User: The target is the CRISPR-associated endoribonuclease Cas2: MGTRDEMLAAYDVTNNKNRNKLVDQLKDLGLVPIQKSVMWGYLSKAEQSAVMRIYEELLEKTDRAFLIRANLTKQLNKFAGTVPTDIKEPQAYDIL

The starting binder is this nanobody: EVQLVESGGGLVQAGGSLRLSCVASGITVKNRPFAWYRQPPGNERDWVATIIVDNTFYADSVKGRFTVSRDNAKNTLYLQMNSLEPEDTATYYCWDVRNHIWGQGTLVTVSS

Predicted starting complex, target first:
Amino acid sequence: MGTRDEMLAAYDVTNNKNRNKLVDQLKDLGLVPIQKSVMWGYLSKAEQSAVMRIYEELLEKTDRAFLIRANLTKQLNKFAGTVPTDIKEPQAYDIL
Amino acid sequence: EVQLVESGGGLVQAGGSLRLSCVASGITVKNRPFAWYRQPPGNERDWVATIIVDNTFYADSVKGRFTVSRDNAKNTLYLQMNSLEPEDTATYYCWDVRNHIWGQGTLVTVSS
Repeated sequence: MGTRDEMLAAYDVTNNKNRNKLVDQLKDLGLVPIQKSVMWGYLSKAEQSAVMRIYEELLEKTDRAFLIRANLTKQLNKFAGTVPTDIKEPQAYDIL
Repeated sequence: EVQLVESGGGLVQAGGSLRLSCVASGITVKNRPFAWYRQPPGNERDWVATIIVDNTFYADSVKGRFTVSRDNAKNTLYLQMNSLEPEDTATYYCWDVRNHIWGQGTLVTVSS
């Protein structure tokens, strides 16, 4: 039973058809989108090799991509942006 | 042995709300990443949402309507679904992002 490493995949793929195929195939390996053109998850060594083969098959000469180890689960104070909620209103509170 | 068991699915009218639960055993949900997926009838599974400790991520189709959360004391993940639409009809699965373990799914049907 192989272990899985926490990985971050990023890509800059110009062709829309190739980009959509890339996203679908990366999702099939267990990566999830976390922002535009960035996917994250846990991959075995075999799955990491599969990502690199997918990059080789789908990237054109001017495209770029990488796959690296990540530690998002340990660096959680490094996120910015609004957390979506369905009905939360901003709460105004003053501390004098 | 790691198991994930979803519940809370059912029939709801459009505009309604449901809360799905995913109870974990054999692992703790605390600080562990999980995702929700859904499989519409006759289609492939689609990613819905992910929780990484305190940060949450959502598919564009559900942003503002769905909220993922966890209750560490009950070892349970939740998916709160509001303003439901017929296109939200699917079997919903929770998924252990680290181990690639699926739950059995719970069916949500949204009627117009």

Where does it sit?

Model: It covers a largely hydrophobic patch. Numbering each chain sequentially, without an antibody scheme, CDR1 and CDR2 meet target Val32, Ile34, Trp40, Thr73, Leu76 and Phe79. Framework Trp47 rests on target Val32 and Pro33, while CDR3 reaches target Arg4, Gly30, Trp40 and Tyr42. All structures and binding changes here are computed, not measured. Each design is compared with its parent, the best so far.

User: Binder Asn55 touches target Phe79, and binder His100 hydrogen-bonds to target Arg4 and the Tyr42 backbone. What happens with Asn55 to Trp and His100 to Lys?

Model: Predicted binding is far weaker, and the nanobody cannot be placed reliably. Lysine's positive charge may be unwelcome beside target Arg4, though either substitution could be responsible.

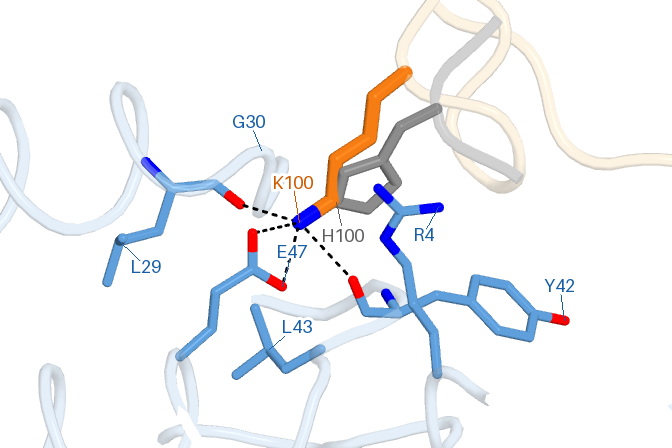
His100 to Lys near target Arg4 and Tyr42, with the old side chain gray, the new one orange and target residues blue. The close-ups each come from a single predicted structure, whose polar contacts are dashed; the text goes by what most predictions agree on, which may be fewer bonds.

User: What about Thr56 to Lys with Phe57 to Ile? The threonine has no stable contact, and the phenylalanine lies against target Ile34 and Phe79.

Model: The ranking is about level, so the starting design stays the parent. The binder shifts, and its Ile57 keeps only target Ile34. A smaller hydrophobic side chain seems tolerable in this pairing.

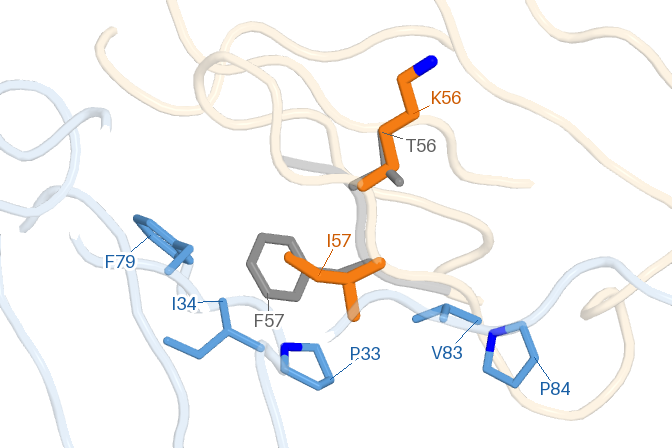
Phe57 to Ile and Thr56 to Lys, with target Ile34, Phe79 and Val83.

User: And Thr50 to Ile with Asn55 to Gly? These residues touch target Val32 and Phe79, respectively.

Model: This design ranks far lower, with no trustworthy arrangement to read contacts from. Isoleucine might crowd the interface, or glycine might loosen CDR2.

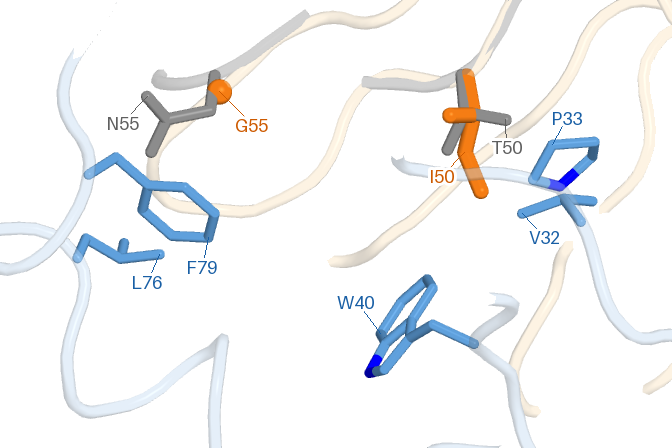
Thr50 to Ile and Asn55 to Gly, overlaid on the parent's pose near target Val32 and Phe79.

User: Suppose Asn55 to Trp, beside target Phe79, comes with Tyr58 to Trp, where the tyrosine has no lasting contact.

Model: Predicted binding is stronger, and this becomes the parent. In a shifted pose, binder Trp55 spreads over target Leu76 and the stretch from Phe79 to Val83, while binder Ile52 gains target Leu72. The broad ring at 55 plausibly buries more surface, but binder Trp58, though still without a steady partner, may contribute indirectly. Since Trp55 is acceptable here, suspicion for the earlier loss falls on Lys100.

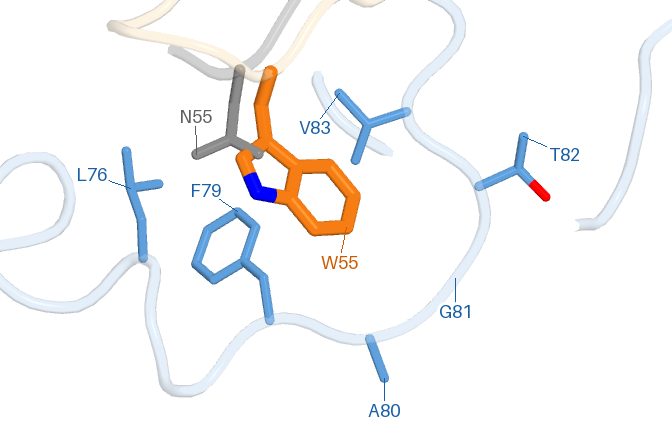
Asn55 to Trp, with target Leu76, Phe79, Thr82 and Val83.

User: Binder Asp54 only grazes target Leu76, while binder His100 engages target Arg4 and Tyr42. How do Asp54 to Ala and His100 to Gln fare?

Model: Predicted binding is essentially unchanged, and the parent stays. Binder Ala54 forms backbone hydrogen bonds with target Thr85. The glutamine gives up target Arg4 but bonds to the backbones of target Leu29 and Tyr42. As the pose moves, binder Val53 and Trp55 leave target Leu76, so gains and losses may cancel.

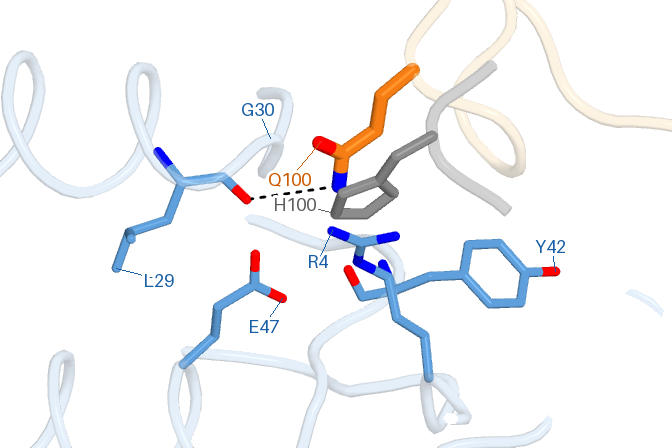
His100 to Gln, with target Arg4, Leu29 and Tyr42.

User: What of Asp54 to Trp, again at the edge of target Leu76, plus Arg98 to Ser, where the arginine leans on target Tyr42?

Model: The pair is predicted to destabilize the complex. The new tryptophan reaches target Leu76 and Ile87, but binder Trp55 loses that leucine. Serine still touches target Tyr42, though it may cover the ring less well than a long, positively charged arginine.

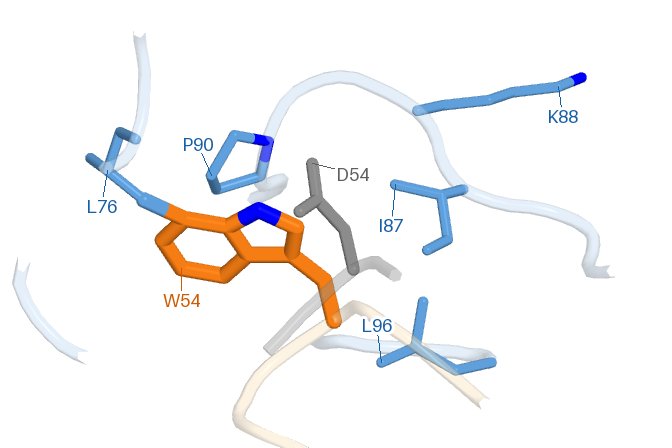
Asp54 to Trp, with target Leu76 and Ile87.

User: Binder Trp58 has no steady partner, and binder Trp95 sits on target Gly30. What follows from Trp58 to Tyr and Trp95 to Gln?

Model: The design ranks lower. Glutamine holds no consistent contact, and the shifted binder loses packing between its Thr50 and target Val32, and between its Trp55 and target Leu76. A flat ring probably suits the surface at a glycine better than a flexible polar chain does, although the reversion at 58 may also matter.

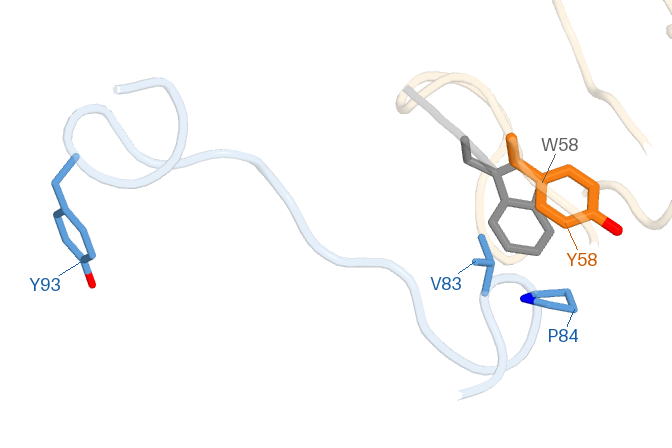
Trp58 to Tyr, with target Val83, Pro84 and Tyr93.

User: Consider Pro33 to Asp and Trp55 to Asp in the binder. The proline meets target Trp40, and the tryptophan covers target Leu76 and Phe79 through Val83.

Model: Predicted binding is far weaker, and no dependable pose emerges. Both substitutions put charge against hydrophobic surface, where shedding water is likely to be costly.

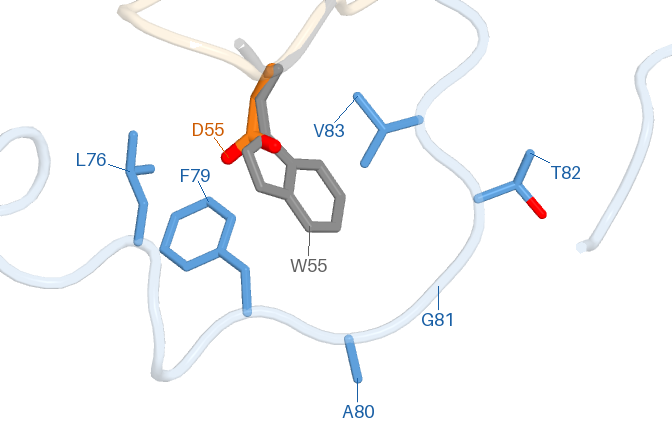
Trp55 to Asp, superimposed on the parent's pose beside target Leu76, Phe79 and Val83.

User: How about Thr50 to Arg and Ile52 to Phe? The threonine contacts target Val32, the isoleucine target Trp40 and Leu72.

Model: That ranks far below the parent, and the binder's placement is uncertain. Both replacements are bulkier, so they may overfill the middle of the interface, with arginine also burying a charge.

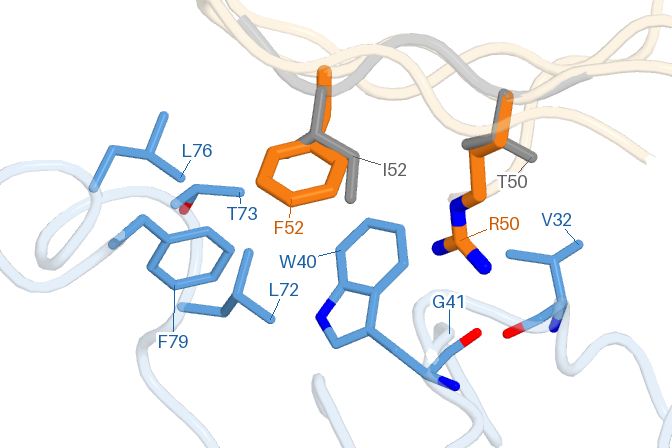
Ile52 to Phe and Thr50 to Arg, laid onto the parent's pose near target Val32, Trp40 and Leu72.

User: And Ile52 to Ala, at that same spot by target Trp40 and Leu72, with Val53 to Phe, where valine touches target Leu76?

Model: Predicted binding is weaker. Alanine keeps target Trp40 but loses Leu72, and binder Val97 slips off target Trp40. The phenylalanine meets target Thr73 and Leu76, and binder Trp55 picks up target Leu72, apparently without making up for the lost packing.

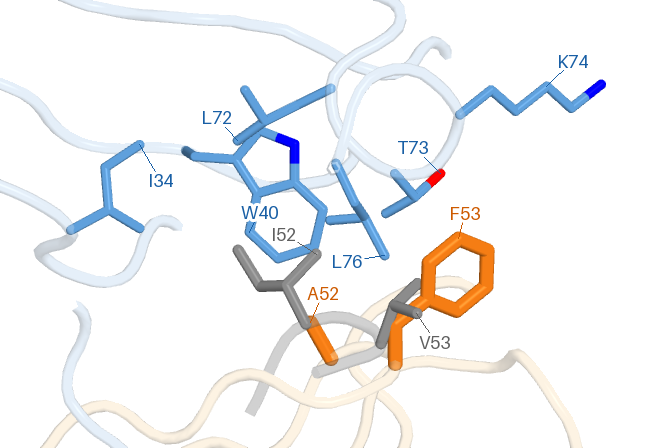
Ile52 to Ala and Val53 to Phe, with target Trp40, Leu72, Thr73 and Leu76.

User: In CDR3, Trp95 rests on target Gly30 and Val97 on target Trp40. What do Trp95 to Phe and Val97 to Ile do?

Model: They leave the ranking about where it is and are not carried forward. Each keeps its contact and adds target Val32, which binder Tyr37 also gains and binder Trp47 loses. Similar hydrophobic side chains appear to redistribute the packing with little net effect.

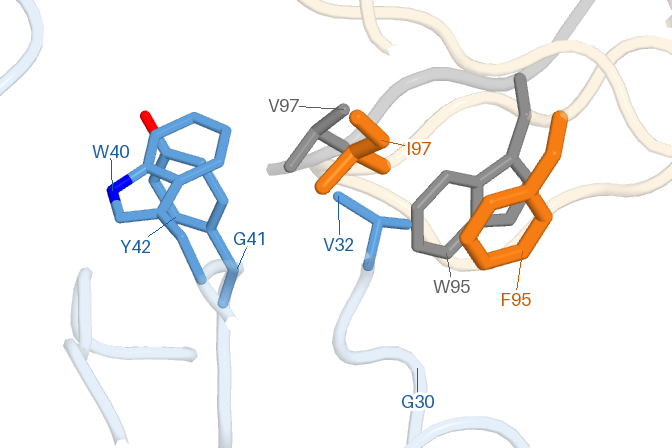
Val97 to Ile and Trp95 to Phe, with target Gly30, Val32 and Trp40.

User: Take Ile52 to Thr and Arg98 to Gln. The first site faces target Trp40 and Leu72, the second target Tyr42.

Model: Together they are predicted to destabilize the complex. Glutamine stays on target Tyr42, but threonine trades both hydrophobic partners for target Thr73, and binder Val53 and Trp55 come away from target Leu76. A small polar residue seems a poor match for this greasy patch, though losing arginine may cost something too.

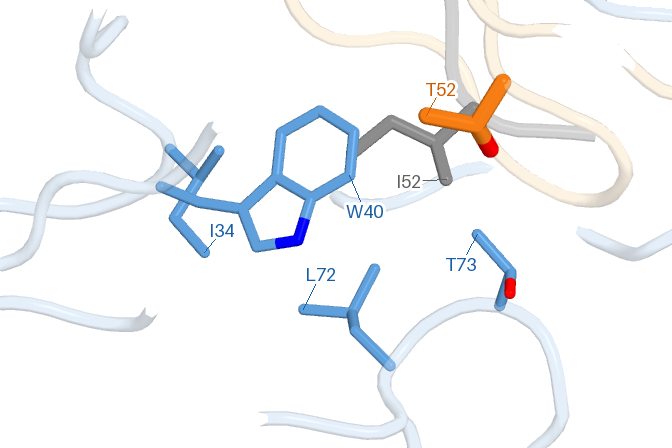
Ile52 to Thr, with target Trp40, Leu72 and Thr73.

User: What about Asp54 to Phe and Arg98 to Ala, replacing a glancing contact with target Leu76 and packing against target Tyr42?

Model: This ranks lower. Phenylalanine settles on target Leu76 and alanine still meets target Tyr42, but binder Trp55 loses target Leu76 and binder Ile52 loses target Leu72. As with tryptophan, a ring at 54 may simply compete with its neighbor.

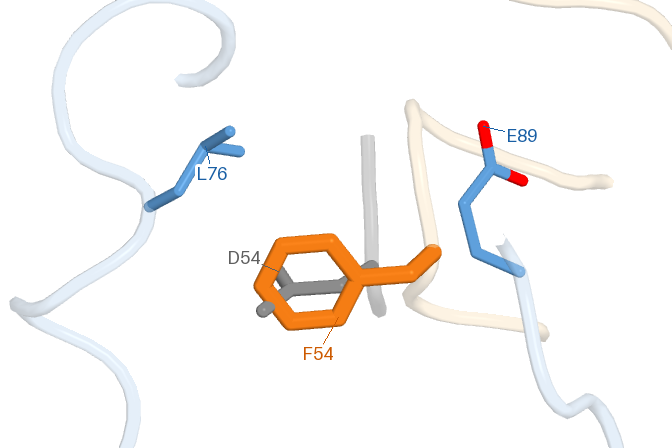
Asp54 to Phe, with target Leu76 and Glu89.

User: Binder Ile52 lies against target Trp40 and Leu72, and binder Phe57 against target Ile34. What comes of Ile52 to Leu with Phe57 to Leu?

Model: Predicted binding is far weaker. With no reliable pose, contacts cannot explain so large a drop from such conservative substitutions. Side-chain shape may matter, but the earlier tolerance of isoleucine at 57 argues against a strict need for a ring.

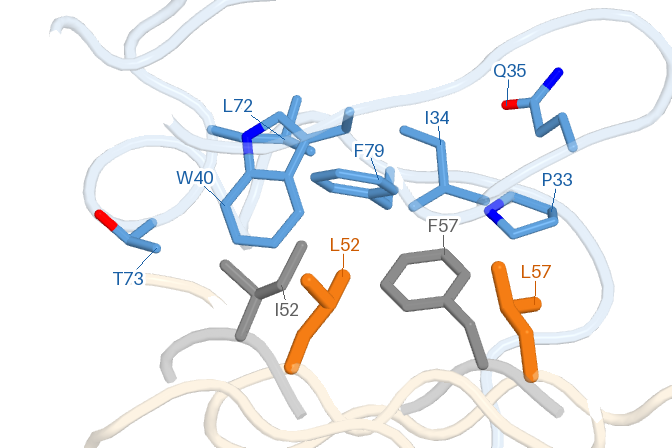
Ile52 to Leu and Phe57 to Leu, with target Ile34, Trp40 and Leu72.

User: And Trp55 to Phe with Arg98 to Tyr? The tryptophan spans target Leu76 and Phe79 through Val83, and the arginine adjoins target Tyr42.

Model: The design ranks below the parent. Phenylalanine keeps target Leu76 and Phe79 and adds Pro84, but releases Ala80 through Val83. Tyrosine still contacts target Tyr42. Reduced loop coverage could explain this, yet every design replacing binder Arg98 also ranks lower, always alongside another substitution.

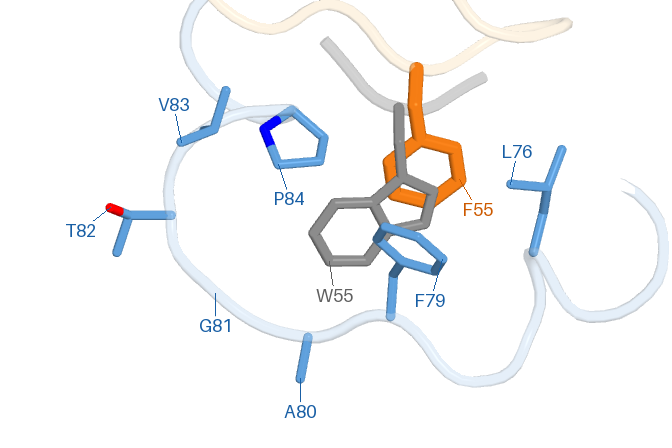
Trp55 to Phe, with target Leu76, Phe79 and Pro84.

User: Suppose Ile52 to Leu, by target Trp40 and Leu72, is paired with Trp95 to Phe, over target Gly30.

Model: This is predicted to stabilize the complex and becomes the parent. Leucine keeps both partners and adds target Thr73 and Leu76, while phenylalanine covers target Gly30 and Val32. The pose shifts, bringing binder Tyr37 onto target Lys27 and Val32, and the backbone of binder Arg45 into a hydrogen bond with that lysine. Because Phe95 also appears in a neutral design, leucine's fit may be the main gain, but its poor showing alongside Leu57 suggests that context matters.

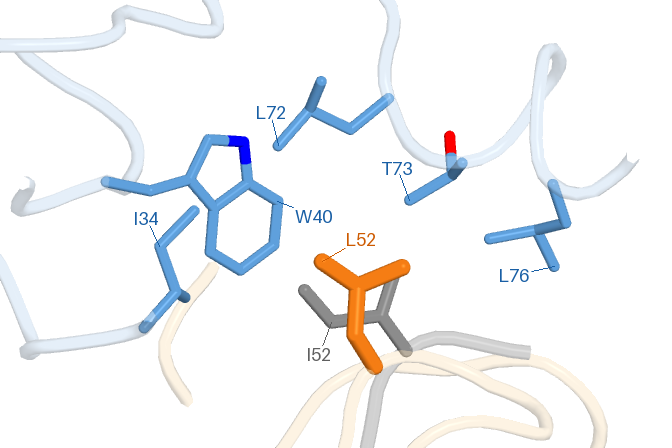
Ile52 to Leu, with target Trp40, Leu72, Thr73 and Leu76.

User: Binder Arg32 has no persistent contact, and binder Trp55 now touches target Leu76, Phe79, Ala80 and Val83. What happens with Arg32 to His and Trp55 to Asn?

Model: The design ranks higher, and both substitutions are kept. Asparagine sits against target Phe79 and Thr82, hydrogen-bonding to Thr82 and, through its backbone, to target Thr85. Binder Asp54 and Thr56 pair backbone to backbone with target Thr85 and Val83, respectively. Binder Leu52 exchanges target Thr73 and Leu76 for Phe79. In this parent, the smaller residue may let CDR2 lie closely along the target loop. Binder His32 makes no steady contact, though an indirect effect is possible.

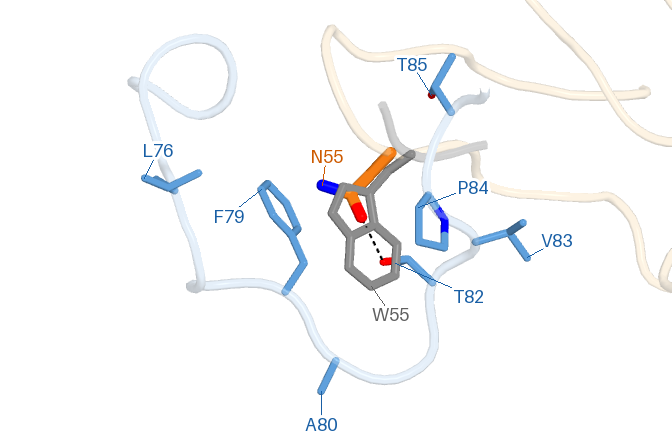
Trp55 to Asn, with target Phe79, Thr82, Val83 and Thr85.

User: Which design is best overall?

Model: That one, with this sequence: EVQLVESGGGLVQAGGSLRLSCVASGITVKNHPFAWYRQPPGNERDWVATILVDNTFWADSVKGRFTVSRDNAKNTLYLQMNSLEPEDTATYYCFDVRNHIWGQGTLVTVSS

Its predicted binding is far stronger than the starting design's, and its interface is modelled with confidence. It carries Arg32 to His, Ile52 to Leu, Tyr58 to Trp and Trp95 to Phe, with position 55 back at asparagine. Binder Trp58 now touches target Val83, and framework Ser69, Arg70 and Ala73 meet the target stretch from Thr85 to Pro90.

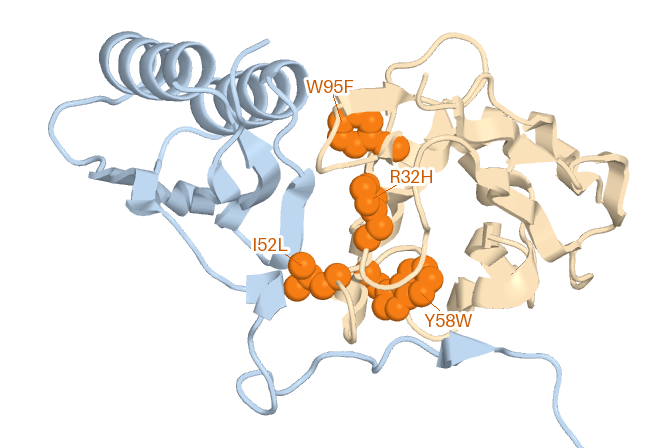
The whole final complex, with the target pale blue, the binder pale orange and side chains that differ from the start as orange spheres.

User: So what does this target want from a binder?

Model: The predictions favor a closely fitted hydrophobic center with hydrogen bonds around it, although paired substitutions leave each position's role an inference. In the center, they favor binder Pro33 and an aliphatic residue at 97 against target Trp40, a compact Thr50 by target Val32, Leu52 against target Trp40 and Leu72, Phe57 on target Ile34, and an aromatic residue at 95 over target Gly30.

At the edges, they favor binder Arg98 on target Tyr42, and histidine or glutamine at 100 to bond with that tyrosine's backbone. Binder position 55 depends on its setting: tryptophan can cover the loop around target Phe79, but the best design has asparagine there, flanked by backbone pairing.

Predicted binding is weaker in designs with acidic residues at binder 33 and 55, extra bulk at 50, a tiny, polar or aromatic residue at 52, large rings at 54, leucine at both 52 and 57, glutamine at 95, or lysine facing target Arg4, so those are the choices to avoid.